The site on this DDE Tnp4 domain-containing protein from Spiroplasma poses a problem of mixed chemistry. Its helices and neighbouring strands present greasy side chains interspersed with polar and positively charged ones. A binder has to cover the former while leaving the latter with water or a suitable partner.

The target sequence: MIIDATETPIQRPKKRQKQSYSGKKKKHTIKTQVIIEQETKKIIATSFSLGKKHDYALFKESKIPILKNTKLIVDSGYQGIQKNHNNVLIPTKKTKKNPLNKEQKQYNRLVSKMRIIIENIFAILKKFKIITEKYRNRRKRFGLRFNLIASIYNLQLLYLT

The starting design, a 63-residue minibinder with two helices: MKRSRSERRREFNRLFRIFRKDARRLLKIFMMNFGLSEEEIKEMFKEMRDIGREAVIEMIRAR

Predicted complex (target, then binder):
Amino acid sequence: MIIDATETPIQRPKKRQKQSYSGKKKKHTIKTQVIIEQETKKIIATSFSLGKKHDYALFKESKIPILKNTKLIVDSGYQGIQKNHNNVLIPTKKTKKNPLNKEQKQYNRLVSKMRIIIENIFAILKKFKIITEKYRNRRKRFGLRFNLIASIYNLQLLYLT
Amino acid sequence: MKRSRSERRREFNRLFRIFRKDARRLLKIFMMNFGLSEEEIKEMFKEMRDIGREAVIEMIRAR
């Protein structure tokens, strides 16, 4: 499985801006986590949050059942996932004491190549007008429309191959 | 392509059933994360049906 998240800006009506005596404006983005099956490129699950939530925090909150030994290919934002999963491909981070060696750099390039699949899928999904033109709606409406587009994408995989 | 009316209808019904099943599965996970009213759920299924119908028709026409 390949797991990654993307952020999409949302617009809110000016009439509903909160006037707060001490509040900071909340971020006007939705983070969408997508899980794909690597071999088929099929979208098998989605999860959503408001604002800039850490990727691993959204993964934990989504509570999507994944077998402990399932191969997971993730970005470095998912650091900590290895505590509960035995078969994780995650980029190796350099430290101040331990810069990346040649093998670790090659490994990170391999992981990056595998993740190109999900990056391309995000680009395909974002071309749908329903996501780009009409997401002025509430968070619940964006998530609904995203899931419908994900289902159309999955159907296209079956029909066009 | 020279498909009969009955063949196009059968292909539509097959593809639309696949779409609907997959969309329900994905939406089940979404609905678990948000409280939706019955009206919101009804609107969701109407949008799903309408968008899915258009998408399947376009796929069949592209052949």

The structures and binding outcomes here are all predictions, with no experimental measurements behind them. Every change is made to the binder, and each design is compared with the working design, the best one up to that point.

## Design 1: positions 26 and 34

Q: What does L26→Q/F34→W do to the starting design?

A: Predicted binding is far weaker, with no reliable docking. L26, in the first helix, had nestled among target I43, I44, A45, N147, A150 and S151, while loop residue F34 met target F48. Polar glutamine may suit that enclosed spot badly, but the changes cannot be separated.

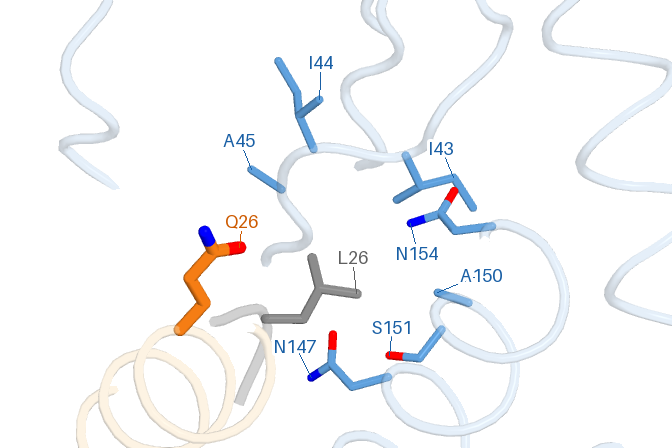
L26→Q overlaid on the earlier pose near target A45, N147 and A150, with the old side chain gray, the new one orange and target residues blue. Each close-up shows one of several predicted models, with close polar atoms joined by dashes; the description keeps to bonds found in a majority of the models.

## Design 2: positions 26 and 55

Q: How does L26→G/A55→K fare?

A: It is a much poorer predicted binder, and its placement is uncertain. Glycine removes the leucine side chain and tends to loosen helices. In the second helix, lysine brings bulk and charge where binder A55 touched target I152. Either could be responsible.

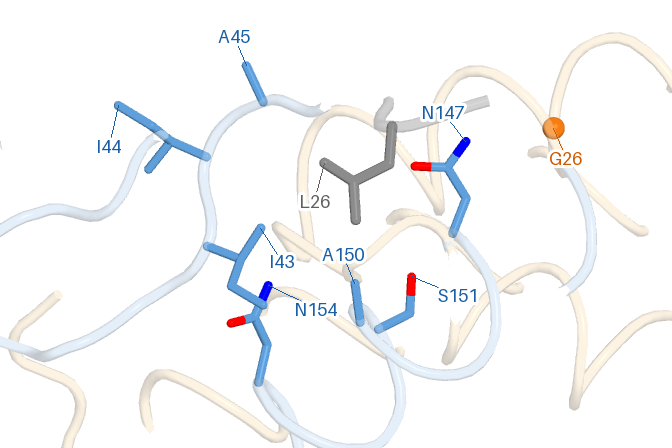
L26→G overlaid on the earlier pose, beside target I44, A45 and A150.

## Design 3: position 30

Q: What follows from F30→S?

A: The change is computed to be favorable and enters the working design. In the first helix, F30 lay against target F48 and G143. Serine still touches F48 and adds a hydrogen bond to target N147, suggesting that a small polar group suits this spot. Contacts shift elsewhere too: binder F19 reaches target L148, while binder E47 loses its salt bridge to target R145.

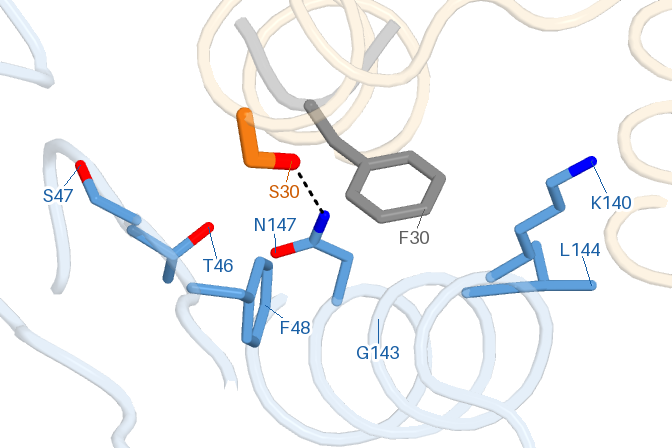
F30→S with target F48, G143 and N147.

## Design 4: positions 11 and 63

Q: And E11→D/R63→M?

A: The modelled interface deteriorates. Binder E11 and R63 both touched and hydrogen-bonded to target Y159, R63 through that residue's backbone. The shorter aspartate makes no lasting contact, and methionine touches the tyrosine without bonding to it. Losing these hydrogen bonds plausibly explains the decline.

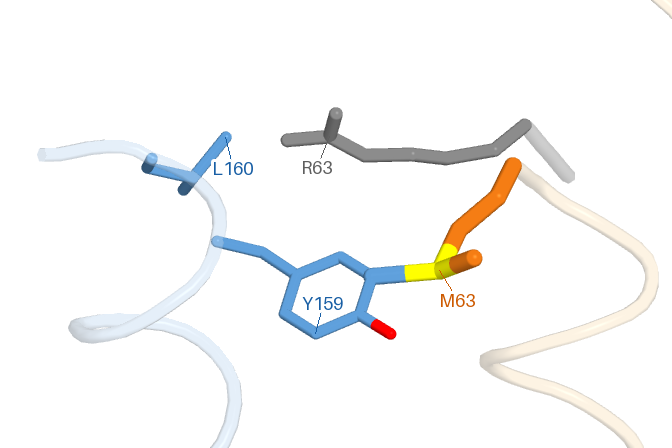
R63→M beside target Y159 and L160.

## Design 5: positions 11 and 33

Q: What comes of E11→W/N33→Q?

A: The pair is computed to be unfavorable. Tryptophan rests against target Y159 but lacks glutamate's hydrogen bond. In the binder's loop, N33 only grazed target E61, whereas glutamine bonds to target S47 and the backbone of S62. New hydrogen bonds evidently do not guarantee a net gain.

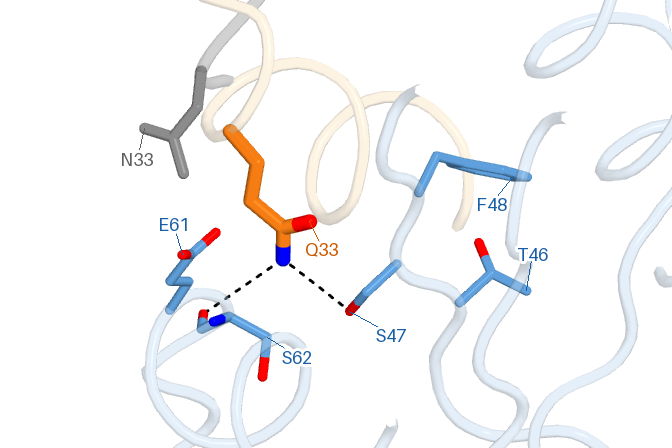
N33→Q with target S47, E61 and S62.

## Design 6: positions 26 and 36

Q: What is the effect of L26→G/L36→S?

A: It is predicted to be severely damaging, leaving no dependable pose. L26 had contacted target A45 and N147, and loop residue L36 leaned on target K140. Both replacements remove nonpolar surface, so the cost could come from either.

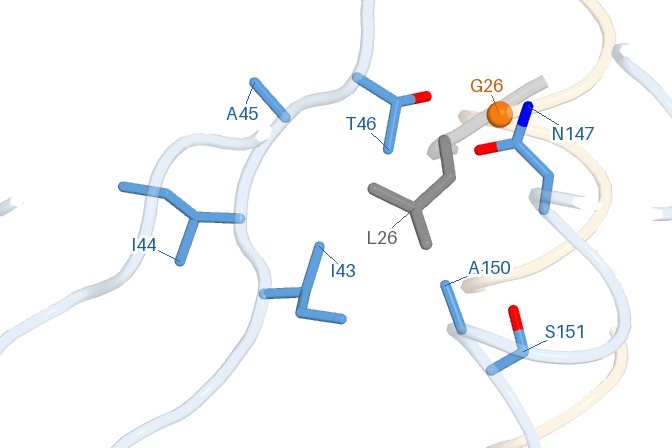
L26→G near target A45, N147 and A150.

## Design 7: positions 22 and 26

Q: Where does D22→M/L26→E lead?

A: Predicted binding is much weaker, and the binder has no well-defined position. Methionine cannot reproduce the hydrogen bond from binder D22 to target N154. Glutamate also puts a charge where leucine met target A45, which would be costly if shielded from water.

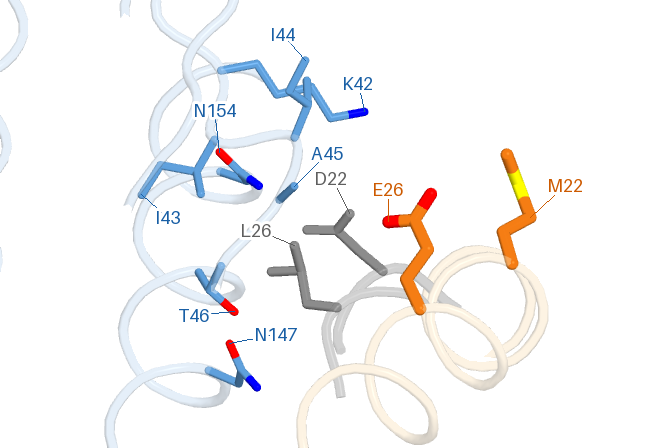
D22→M/L26→E overlaid on the earlier pose, with target A45, N147 and N154.

## Design 8: positions 26 and 30

Q: How about L26→G/S30→D?

A: The modelled interface deteriorates sharply, with no credible docking. The leucine is gone, and a charged group replaces the serine that bonded to target N147. Since glycine at 26 also accompanies earlier large declines, this says little about aspartate itself.

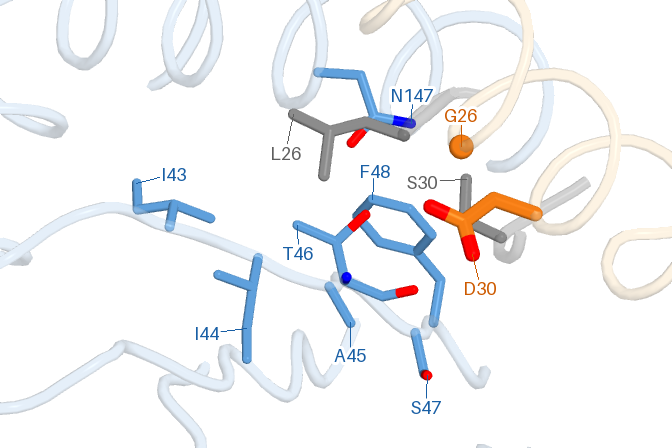
L26→G/S30→D overlaid on the earlier pose, near target A45, F48 and N147.

## Design 9: position 48

Q: What does M48→W do?

A: It gives a far poorer predicted binder. The methionine, in the second helix, touched target L144 and L148, while tryptophan keeps only L148. Binder L36 picks up L144, and binder E47 regains its bridge to target R145. A rigid ring may fit worse than a flexible chain, though the contacts hardly explain so large a drop.

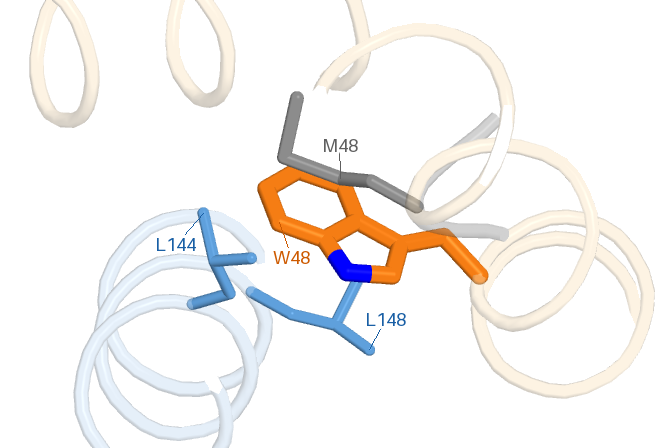
M48→W beside target L144 and L148.

## Design 10: positions 26 and 51

Q: What happens with L26→Y/I51→M?

A: The combination is computed to be highly unfavorable and yields no trustworthy pose. Tyrosine may be too large for leucine's place by target A45 and N147. Methionine's effect, where binder I51 touched target L148, cannot be read separately.

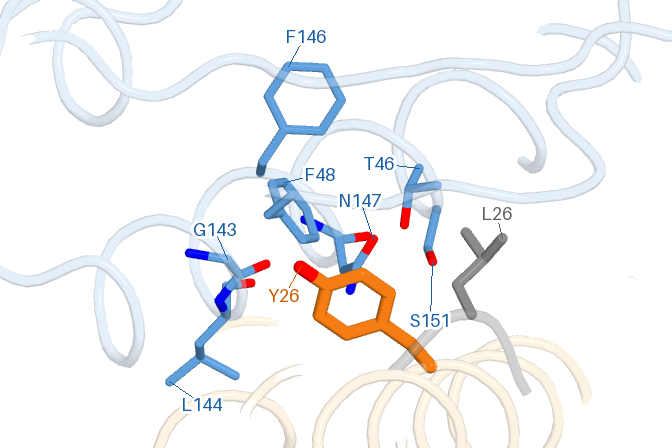
L26→Y overlaid on the earlier pose, among target T46, F48 and N147.

## Design 11: position 30

Q: How does S30→N compare?

A: Predicted binding is weaker. Asparagine keeps the contact with target F48 but hydrogen-bonds to target T46 instead of N147, and binder M48 loses touch with target L144. Polarity alone seems insufficient here, and serine's short reach may matter.

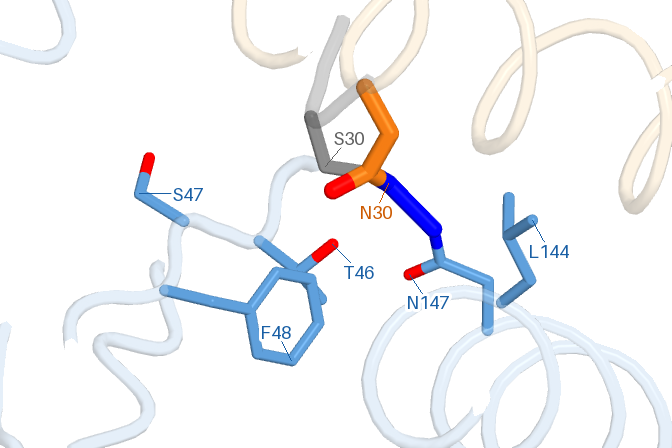
S30→N with target T46, F48 and N147.

## Design 12: position 33

Q: What does N33→L bring?

A: This is a much better predicted binder and becomes the working design. Asparagine only brushed target E61, and leucine has no persistent target contact, so direct interactions do not explain the gain.

The loop may settle differently. Binder M32 now meets target F48, while binder F34 leaves target F48 and R139. Binder I29 also gains target A45, and binder R25 bonds to the backbone of target I43.

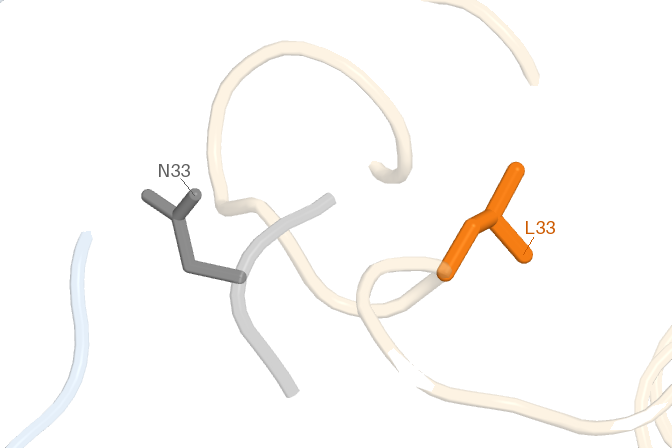
N33→L with the old binder overlaid on the new pose and no target residue near enough to draw.

## Design 13: position 26

Q: What results from L26→F?

A: It is predicted to be very damaging, and the docking becomes unreliable. Leucine sat against target A45, N147 and A150. Phenylalanine is also hydrophobic, so this lone change suggests that size and shape matter here.

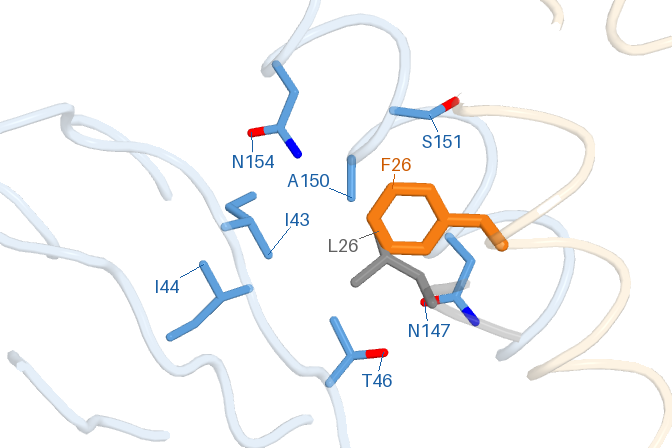
L26→F near target I44, N147 and A150.

## Design 14: positions 19 and 51

Q: How does F19→Y/I51→F turn out?

A: The modelled interface improves, and both changes join the working design. Binder I51 touched only target L148, whereas phenylalanine spreads across target I131, L148, I149 and I152. In the first helix, tyrosine keeps F19's contacts with target S151 and I152 but gives up L148. Fuller coverage of the greasy patch is a plausible cause, though neither change is tested alone.

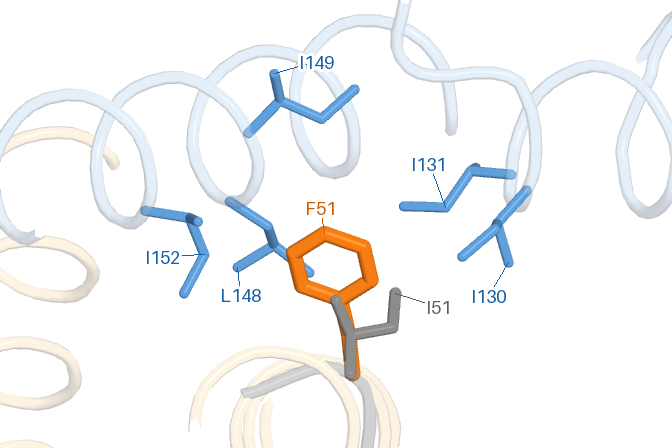
I51→F among target I131, L148, I149 and I152.

## Design 15: position 26

Q: What about L26→V?

A: Predicted binding is far weaker, with no convincing pose. Valine is shorter than leucine and branches next to the backbone, which suits helices less well. It may fail to fill the space by target A45, N147 and A150.

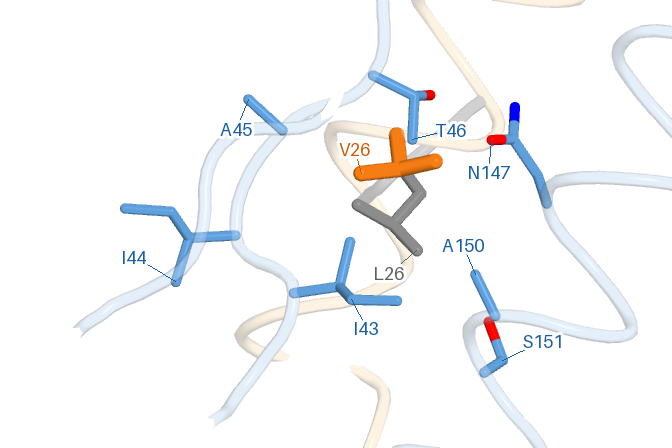
L26→V beside target A45, N147 and A150.

## Design 16: position 32

Q: What difference does M32→R make?

A: The change is computed to be unfavorable. Methionine reached from the loop to target F48 and G143, but arginine holds no stable contact, perhaps because its charge prefers water. Binder F51 also shifts from target I131 to I130.

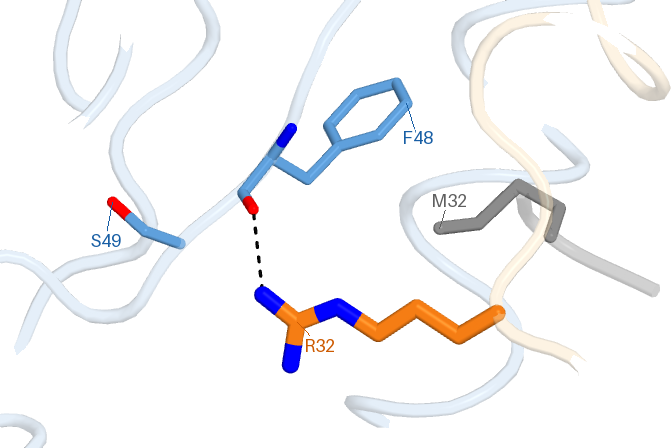
M32→R near target F48 and S49, with the old binder overlaid on the new pose.

## Design 17: position 26

Q: What does L26→F do in the current working design?

A: It is again a much poorer predicted binder, without a settled pose. The changes at 19 and 51 apparently do nothing to accommodate a ring where leucine meets target A45, N147 and A150.

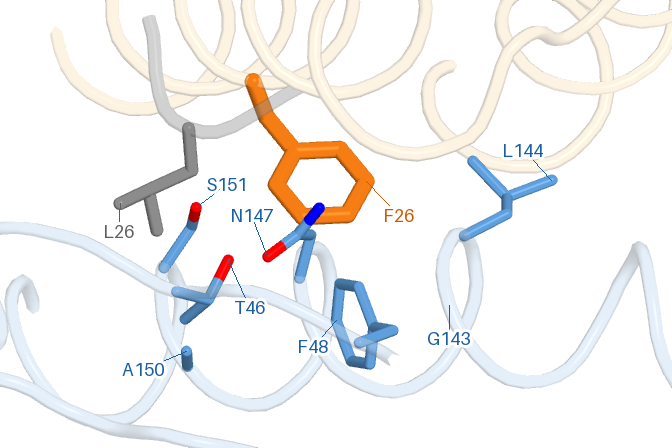
L26→F overlaid on the earlier pose, near target F48, N147 and A150.

## Design 18: positions 30 and 51

Q: What follows from S30→K/F51→M?

A: The modelled interface deteriorates. Lysine loses serine's contact with target F48 and its bond to target N147. Methionine retains only target L148 from the patch that phenylalanine covered. Binder I29 and M32 lose contacts too, and either change could contribute.

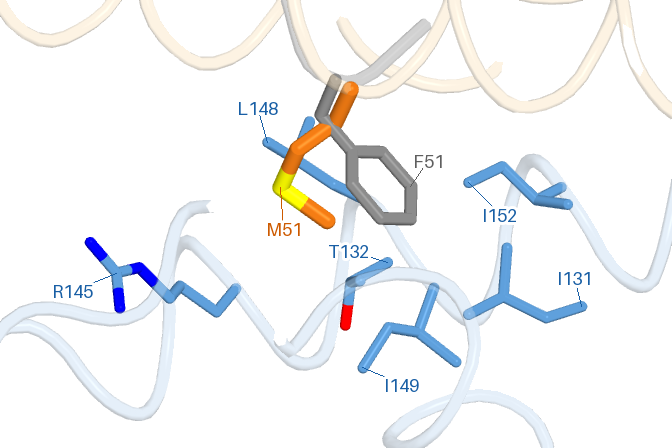
F51→M with target I131, L148, I149 and I152.

## Design 19: position 19

Q: How does Y19→K fare?

A: It is predicted to be highly damaging, and no reliable pose emerges. Tyrosine lay against target S151 and I152, as phenylalanine did before it. Lysine probably fits poorly because it replaces a broad ring with a charged chain beside nonpolar surface.

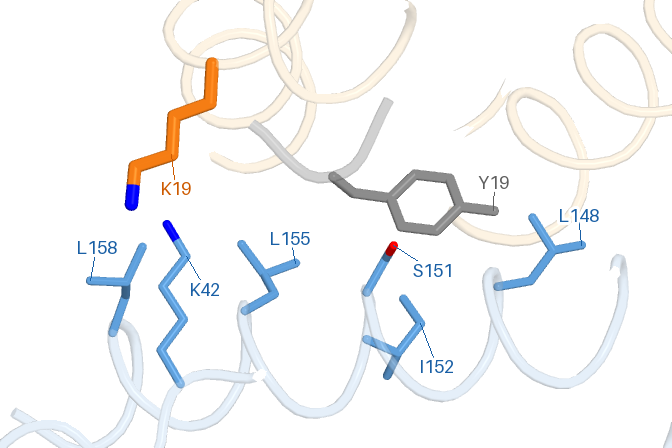
Y19→K overlaid on the earlier pose, near target L148, S151 and I152.

## What this target wants

The best overall is design 14, which carries F19→Y/F30→S/N33→L/I51→F. It is a far better predicted binder than the starting design, and its interface is modelled with confidence.

Its sequence: MKRSRSERRREFNRLFRIYRKDARRLLKISMMLFGLSEEEIKEMFKEMRDFGREAVIEMIRAR

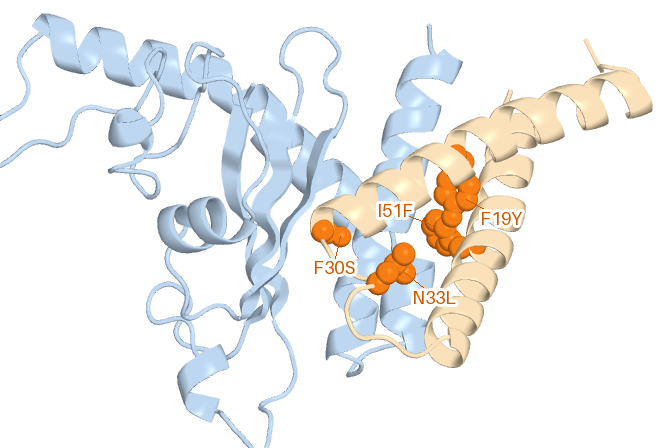
The whole final complex, with the target pale blue, the binder pale orange and side chains that differ from the start as orange spheres.

The predictions favor leucine at binder position 26, against target A45, N147 and A150. Every design that replaces it does far worse, including those changing only that residue to valine or phenylalanine. Nearby, they favor a small serine at 30, bonded to target N147. In the loop they prefer methionine at 32, against target F48, and leucine at 33, whose benefit appears indirect.

Along the target's hydrophobic helical face, the preferred binder has aromatic rings at 19 and 51 and a flexible methionine at 48. It also keeps polar partners: binder E11 for target Y159, binder D22 for target N154, and binder E43 and E47 for target R141, with E47 also reaching R145. These partners are never changed alone, so their individual worth is uncertain.

The predictions argue against substituting position 26, putting tryptophan at 48, swapping serine 30 for asparagine, or placing a positive charge at 19 or 32.